The target is a Rieske domain-containing protein from bacteria: MDDGFVRIASLAEVPDGEMRAYDLVAGRVALAHVENEMFAFSDECTHEGCSLAEGVLGEQEETVVCPCHGSEFDLRSGEPVEGPAEDPVPVFAVRVTDGWIEVRPATEA

The starting binder is an antibody Fv, numbered sequentially along each chain: VH: QVQLVQSGAEVKKPGASVKVSCKAFGYTFTEHKIHWVRQAPGQGLEWVGWIFTGNGDTNYAQKFQGRVTMTRDTSISTAYMELSRLRSDDTAVYYCARRINGRRGLAIWGQGTMVTVSS VL: DIQMTQSPSSVSASVGDRVTIACRASESISNYLNWYQQRPGKAPQLLIYAASKLQSGVPSRFSGSGSGTDFTLTINSLQPEDFATYYCQQSRRFPLTFGGGTKLEIK

Co-folded model of the target and the binder:
């Protein structure tokens, strides 16, 4: 059955502590791998559109830091922790099935 | 040990400039903003601005726009704040500070640098 | 710019007392509110971030509450080392702004 998840990468492509960006039809998605948990969010920083996957994970590994101006977002909620970005980044449902990373893009109601 | 160590006290005349340094230890310098906050004697805290040390981008409070310049030297993990056209009401302790990423608020502070602008 | 109003400006209290300090923002700042303690001649020290979360090493007698525009710092069972000046500060948007401070003095 189609539950809206799209396979986008193998787990081996995103080692623990690393991030990768992938182009989907719905937009570019960042994956972050933190201590056996996978996070999926829009790769586009809400300040000026820089790639979040090219930034760094925060010291507590609960956030991502944009490489352009240091905007910082919570990995679970997408909410800004520090600006200059003021709007959250979209976050997506993500799962790992049989060594594959699958993401459910947001759907328009 | 994460810490910020600032340059020593300065005495300046009105119209001069001052450049305060803030050397970082114990973390990856280029991954964080350095904020500057000042405090006039007996007064509260006033934010001056920040520098993102990864690329040198800055954000200044409007009050200081045109008089403050923040820079960094990544080879020695040091941030600088220069304030020009000094006046007596610029007399203050100047602090550098940073957040711990993932936490709001300035968790790590330098010891402060007293700048006295004397007539 | 977001104005931060802190009250009272000073309070006189005894060891063992419970003290509350209020902070009000001129617009909603959600939970983007931090509290600092500053002892004379020292840099400020972060006590509470995100309105209610204790910074590492801060004693549990400190607590913060509130969201939106109204916030409170509470110190239960005041200790001698708690006599200092306390500042609230919003981090919702730049420029960062501080409250005017509350000086806590020994009675």
């Amino acid at each position: 059955m189609d539950d809206g998840f799209v396979r986008i990468a193998s787990l081996a492509e995103v080692p623990d502590g690393e991030m990768r960006a992938y182009d989907l039809v719905a937009g570019r998605v960042a994956l972050a791998h933190v201590e056996n948990e996978m996070f999926a969010f829009s790769d586009e920083c809400t300040h000026e559109g820089c790639s979040l996957a090219e930034g760094v994970l925060g010291e507590q590994e609960e956030t991502v830091v944009c490489p352009c101006h240091g905007s910082e977002f919570d990995l679970r909620s997408g909410e800004p922790v520090e600006g200059p970005a003021e709007d959250p980044v979209p976050v997506f449902a993500v799962r790992v099935t049989d060594g594959w990373i699958e993401v459910r893009p947001a759907t328009e109601a | 040990q994460v810490q910020l160590v600032q340059s020593g006290a300065e005495v300046k005349k009105p119209g001069a400039s001052v450049k305060v340094s803030c050397k970082a230890f114990g973390y990856t310098f280029t991954e964080h903003k350095i904020h500057w906050v000042r405090q006039a004697p007996g007064q509260g805290l006033e934010w001056v601005g920040w520098i993102f040390t990864g690329n040198g981008d800055t954000n200044y409070a409007q009050k200081f726009q045109g008089r403050v310049t923040m820079t960094r030297d990544t080879s020695i993990s040091t941030a600088y704040m220069e304030l020009s056209r000094l006046r007596s009401d610029d007399t203050a302790v100047y602090y550098c500070a940073r957040r711990i990423n993932g936490r709001r608020g300035l968790a790590i502070w330098g010891q402060g640098t007293m700048v006295t602008v004397s007539s | 710019d977001i104005q931060m109003t802190q009250s009272p400006s000073s309070v006189s209290a005894s060891v063992g007392d419970r003290v509350t300090i209020a902070c009000r923002a001129s617009e909603s700042i959600s939970n983007y509110l931090n509290w600092y303690q500053q002892r004379p001649g020292k840099a400020p020290q972060l006590l509470i971030y995100a309105a209610s979360k204790l910074q590492s090493g801060v004693p549990s007698r400190f607590s913060g509450s509130g969201s939106g525009t109204d916030f409170t710092l509470t110190i239960n069972s005041l200790q001698p080392e708690d006599f200092a000046t306390y500042y609230c500060q919003q981090s919702r948007r730049f420029p960062l702004t501080f409250g005017g401070g509350t000086k806590l003095e020994i009675k």

The site is mostly loops. It combines the target's acidic Glu59, Glu72, Glu82 and Glu86 with a stretch from Pro67 to Gly70. All structures and binding outcomes here are computed predictions, not measurements.

## Variant 1

Heavy-chain Phe52 rests against target His69 and Gly70. Does tryptophan in its place hurt predicted binding?

No, it is essentially unchanged, and phenylalanine stays. Tryptophan keeps those contacts and hydrogen-bonds to the backbone of target Pro67 and Cys68. Either aromatic ring seems to suit this surface.

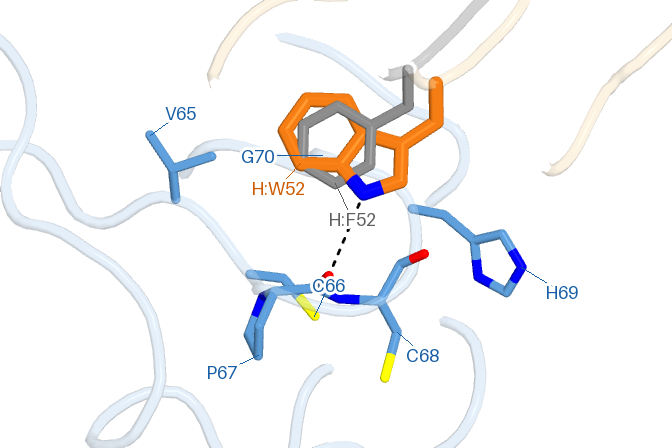
Tryptophan (orange) in place of heavy-chain Phe52 (gray), with target Val65 through Gly70 (blue). Dashes in these pictures mark polar contacts in a single prediction; the text follows the consensus of the predictions, so the two can differ.

## Variant 2

Heavy-chain Glu31 touches target Val56. Does the variant with tyrosine in its place lose predicted affinity?

Yes, a great deal. The model cannot place the binder reliably, so contacts offer no explanation.

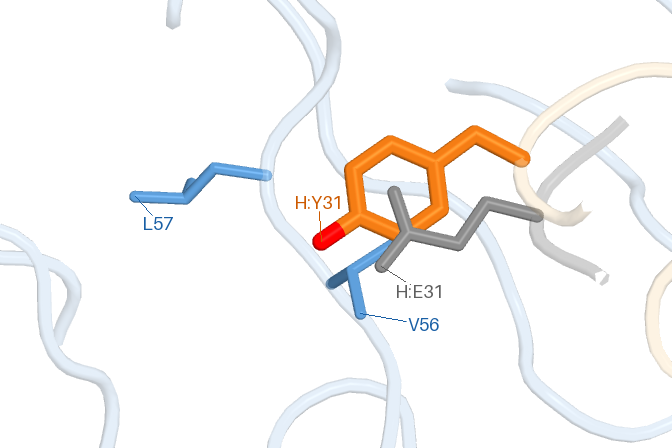
Tyrosine in place of heavy-chain Glu31, with target Val56 and Leu57.

## Variant 3

Heavy-chain Asp57 lies against target His69. With threonine in its place, where does predicted binding land relative to the best design so far?

Above it, and the substitution is carried forward. Threonine still meets His69, while heavy-chain Phe52 gains contact with target Pro67. A small, neutral residue may settle more easily beside this acidic target.

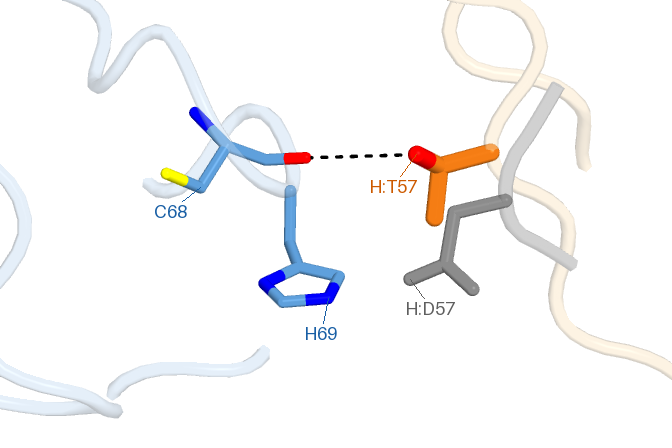
Threonine in place of heavy-chain Asp57, with target Cys68 and His69.

## Variant 4

With heavy-chain Thr57 present, heavy-chain Glu31 still touches target Val56. Does predicted binding now rise with tyrosine in place of Glu31?

No, it falls. Tyrosine keeps the Val56 contact, but heavy-chain Asn101 and Gly102 lose hold of target Glu72. Since tyrosine is costly in both backgrounds, its bulk may disturb how the binder sits.

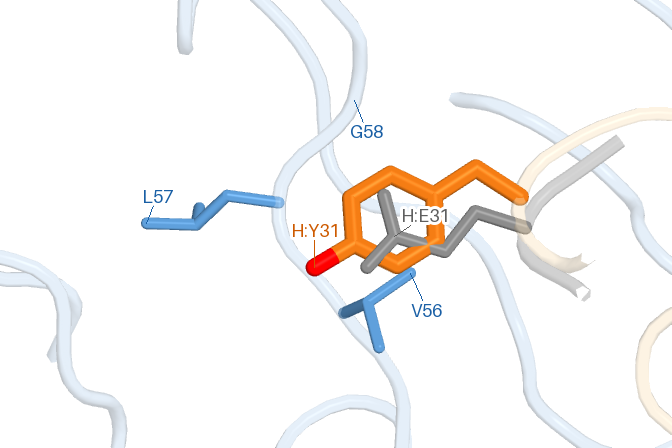
Tyrosine in place of heavy-chain Glu31, with target Val56, Leu57 and Gly58.

## Variant 5

The backbone of heavy-chain Gly102 hydrogen-bonds to target Glu72. Would you expect tyrosine in its place to hurt binding?

Yes, predicted binding suffers badly, and no dependable binding geometry emerges. The ring may not fit where the loop approaches the target so closely.

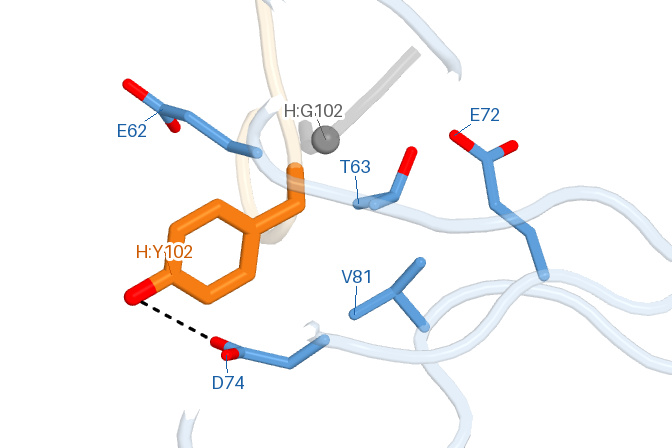
Tyrosine in place of heavy-chain Gly102, with target Thr63, Glu72 and Val81.

## Variant 6

Heavy-chain Ile100 leans on target Gln60. Does threonine in its place hurt predicted binding?

Yes, severely, and the binder's placement becomes uncertain. Threonine branches like isoleucine but is smaller and polar, suggesting that nonpolar bulk matters here.

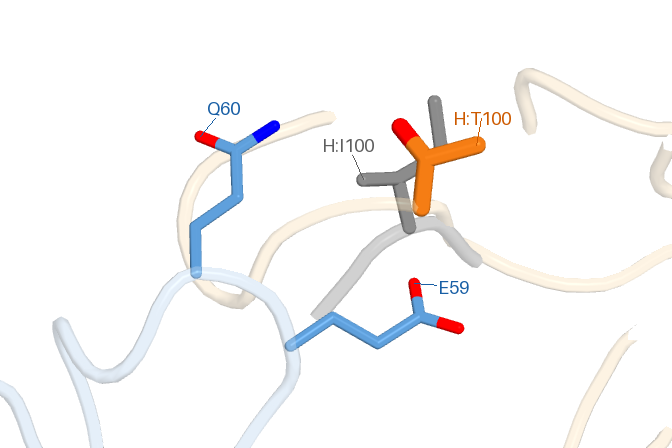
Threonine in place of heavy-chain Ile100, with target Glu59 and Gln60.

## Variant 7

Does the design lose predicted affinity with serine in place of heavy-chain Gly102, whose backbone bonds to target Glu72?

Yes, the loss is large, with no trustworthy structure to inspect. Serine is small, so the loop may need either a very tight fit or a backbone bend that glycine adopts most easily.

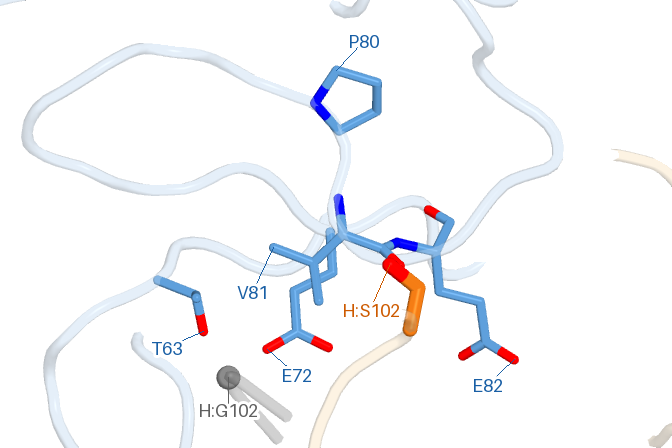
Serine in place of heavy-chain Gly102, overlaid on the earlier design's pose, with target Thr63, Glu72 and Val81.

## Variant 8

Histidine goes in place of heavy-chain Gly102, the backbone partner of target Glu72. Where does this variant land against the best design so far?

Far below it in predicted binding, and the model settles on no clear arrangement. Histidine's ability to hydrogen-bond apparently cannot make up for losing glycine's compactness or flexibility.

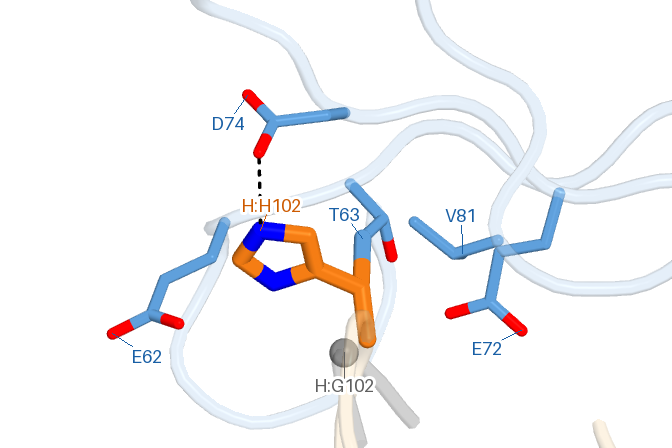
Histidine in place of heavy-chain Gly102, with target Thr63, Glu72 and Asp74.

## Variant 9

Does predicted binding rise with leucine in place of heavy-chain Ile100, which contacts target Gln60?

No, it falls. Leucine only grazes target Glu59, and heavy-chain Asn101 and Gly102 lose their contacts with target Glu72. Taken with threonine's larger loss, this suggests that isoleucine's shape and nonpolar bulk both help position the loop.

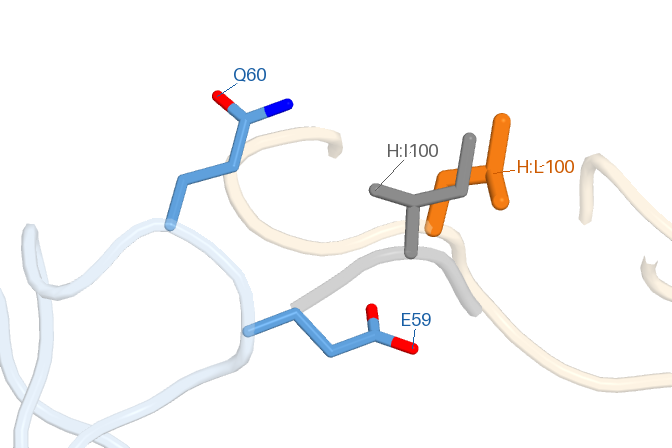
Leucine in place of heavy-chain Ile100, with target Glu59 and Gln60.

## Variant 10

Heavy-chain Asn101 sits against target Gly58, Glu59 and Glu72, its backbone hydrogen-bonded to Glu59. Would you expect glutamine in its place to hurt binding?

No, predicted binding improves greatly, and glutamine is carried forward alongside Thr57. It preserves those contacts and adds a hydrogen bond to the backbone of Glu59, a residue that heavy-chain Ile100 now touches too. The extra methylene probably brings the amide within bonding reach.

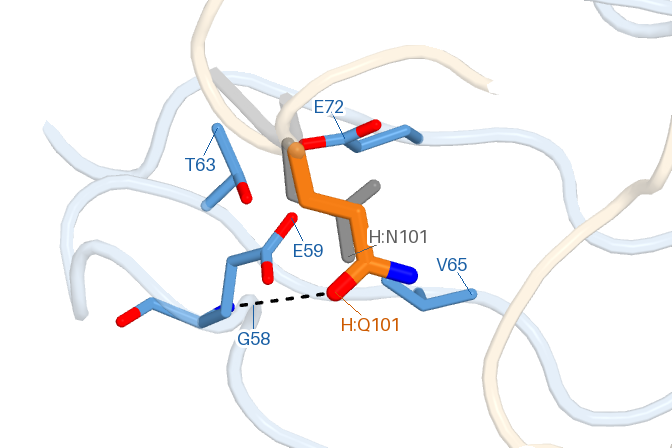
Glutamine in place of heavy-chain Asn101, with target Gly58, Glu59 and Glu72.

## Variant 11

Heavy-chain His35 hydrogen-bonds to target Glu82. Does lysine in its place hurt predicted binding?

Yes, sharply. Lysine forms a salt bridge with Glu82, and heavy-chain Gln101 gains a hydrogen bond to target Thr63. However, Gln101's backbone lets go of target Glu59, and heavy-chain Ile100 leaves target Glu59 and Gln60. Accommodating lysine may displace that loop, outweighing the new charge pair.

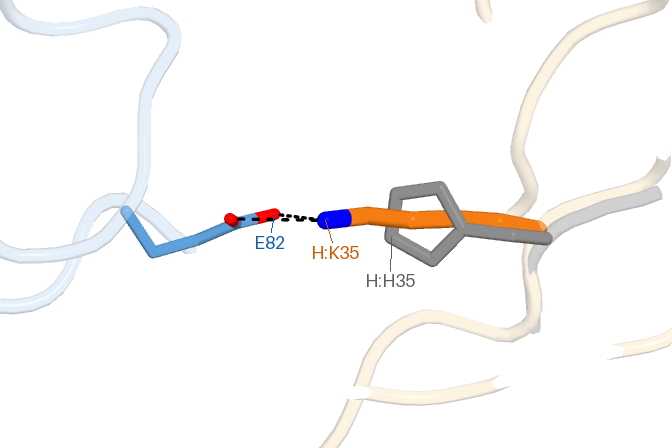
Lysine in place of heavy-chain His35, with target Glu82.

## Variant 12

Heavy-chain Gln101 touches target Gly58 and Glu72 and hydrogen-bonds with Glu59. Does arginine in its place cost predicted affinity?

Yes, heavily. Arginine lies against target Glu61, Val65 and Glu72, without the Glu59 bonds. Heavy-chain Ile100 loses its contacts, and heavy-chain Phe52 parts from target Cys68. Despite its complementary charge, arginine seems too long to reproduce glutamine's fit.

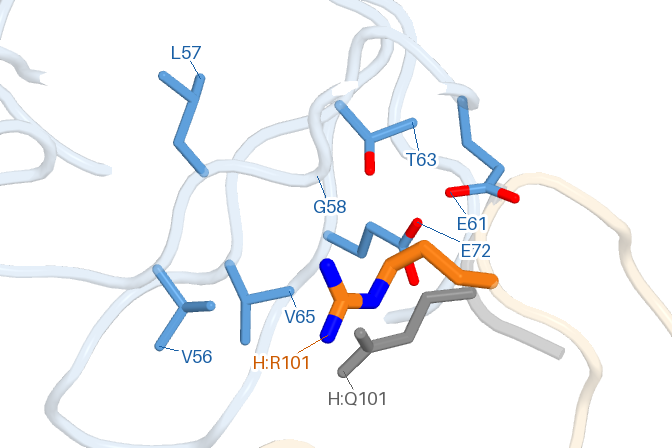
Arginine in place of heavy-chain Gln101, with target Glu61, Val65 and Glu72.

## Variant 13

Heavy-chain Gly102, now beside Gln101, retains its backbone bond to target Glu72. Where does leucine in place of Gly102 leave predicted binding?

Far below the best design so far, with the binder's position unresolved. Aromatic, small polar and aliphatic replacements fare alike, which points to a need for glycine itself.

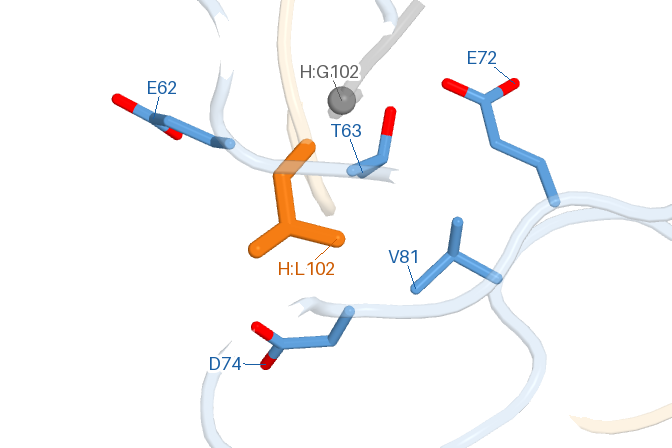
Leucine in place of heavy-chain Gly102, with target Thr63, Glu72 and Val81.

## Variant 14

Light-chain Arg92 hydrogen-bonds to the backbone of target Glu86. Does predicted binding rise with tyrosine in its place?

No, it drops steeply. Tyrosine finds no lasting contact with the target. Arginine's reach and positive charge probably suit this acidic region better than a neutral ring does.

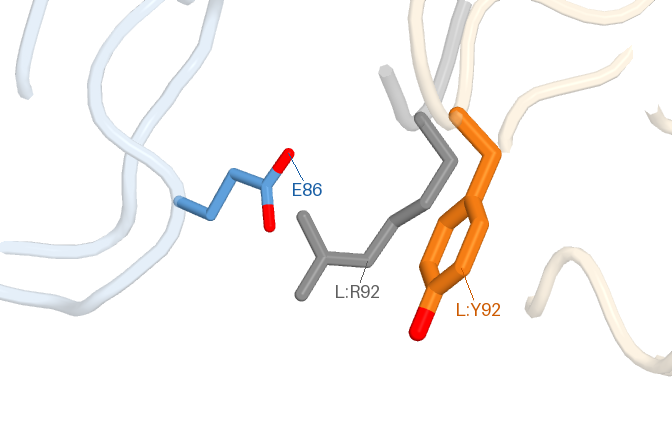
Tyrosine in place of light-chain Arg92, with target Glu86.

## Variant 15

Leucine goes in place of heavy-chain Gln101, which bonds with target Glu59 and touches Gly58 and Glu72. Would you expect binding to suffer?

Yes, predicted binding weakens. Leucine contacts target Glu61, Val65 and Glu72, while heavy-chain Trp50 and Arg104 reach target Pro84 and Val81, respectively. But the Glu59 hydrogen bonds vanish, along with heavy-chain Arg98's salt bridge to it and heavy-chain Ile100's contacts. The amide appears to anchor this part of the interface.

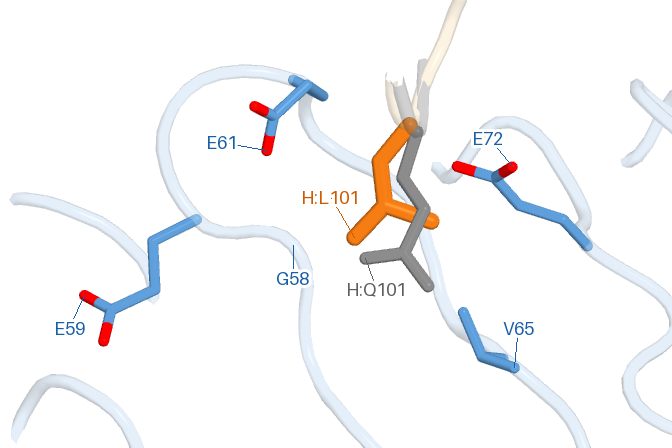
Leucine in place of heavy-chain Gln101, with target Glu59, Glu61, Val65 and Glu72.

## Variant 16

Heavy-chain Lys33 forms a salt bridge with target Glu82 and hydrogen-bonds to the backbone of target Gly70 and Gly83. Does asparagine in its place hurt predicted binding?

Yes, greatly, and the modelled complex becomes unreliable. A short, neutral side chain probably cannot span these partners or balance the charge.

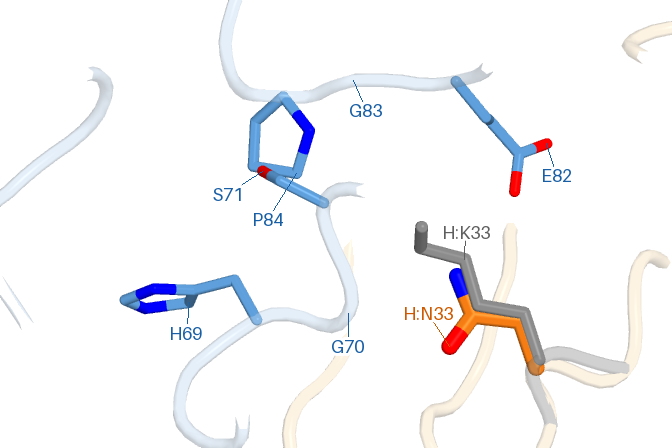
Asparagine in place of heavy-chain Lys33, overlaid on the earlier design's pose, with target Gly70, Glu82 and Gly83.

## What the target wants

The best design overall is variant 10, with threonine in place of heavy-chain Asp57 and glutamine in place of heavy-chain Asn101. It is predicted to bind far better than the start: VH: QVQLVQSGAEVKKPGASVKVSCKAFGYTFTEHKIHWVRQAPGQGLEWVGWIFTGNGTTNYAQKFQGRVTMTRDTSISTAYMELSRLRSDDTAVYYCARRIQGRRGLAIWGQGTMVTVSS VL: DIQMTQSPSSVSASVGDRVTIACRASESISNYLNWYQQRPGKAPQLLIYAASKLQSGVPSRFSGSGSGTDFTLTINSLQPEDFATYYCQQSRRFPLTFGGGTKLEIK

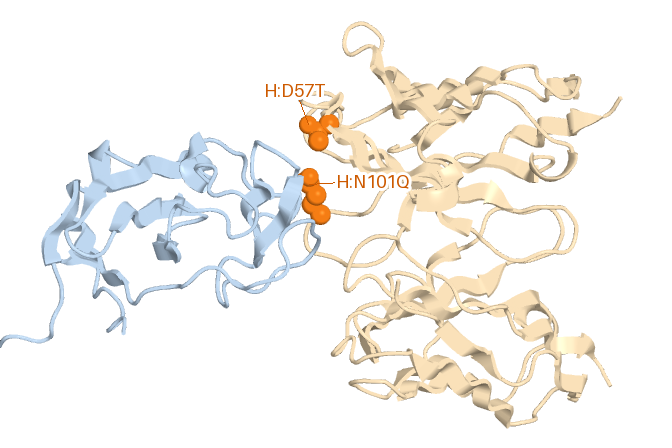
The final complex, with the target pale blue, the binder pale orange and the changed side chains as orange spheres.

The predictions favor a closely fitted heavy-chain loop against target Glu59, Gln60 and Glu72, with branched, nonpolar Ile100, the long amide of Gln101, and glycine at 102. Near target His69, they favor an aromatic ring at heavy-chain 52 and threonine over aspartate at 57.

They also favor keeping heavy-chain Lys33 and His35 at target Glu82, and light-chain Arg92 at target Glu86. Heavy-chain Arg98 and Arg99 and light-chain Arg93 supply further modelled salt bridges, though no substitution tests them.

The predictions argue against tyrosine at heavy-chain 31 or light-chain 92, replacing Gly102, and adding positive charge at heavy-chain 35 or 101. Even on this acidic surface, extra charge seems a poor trade for the grip around Glu59.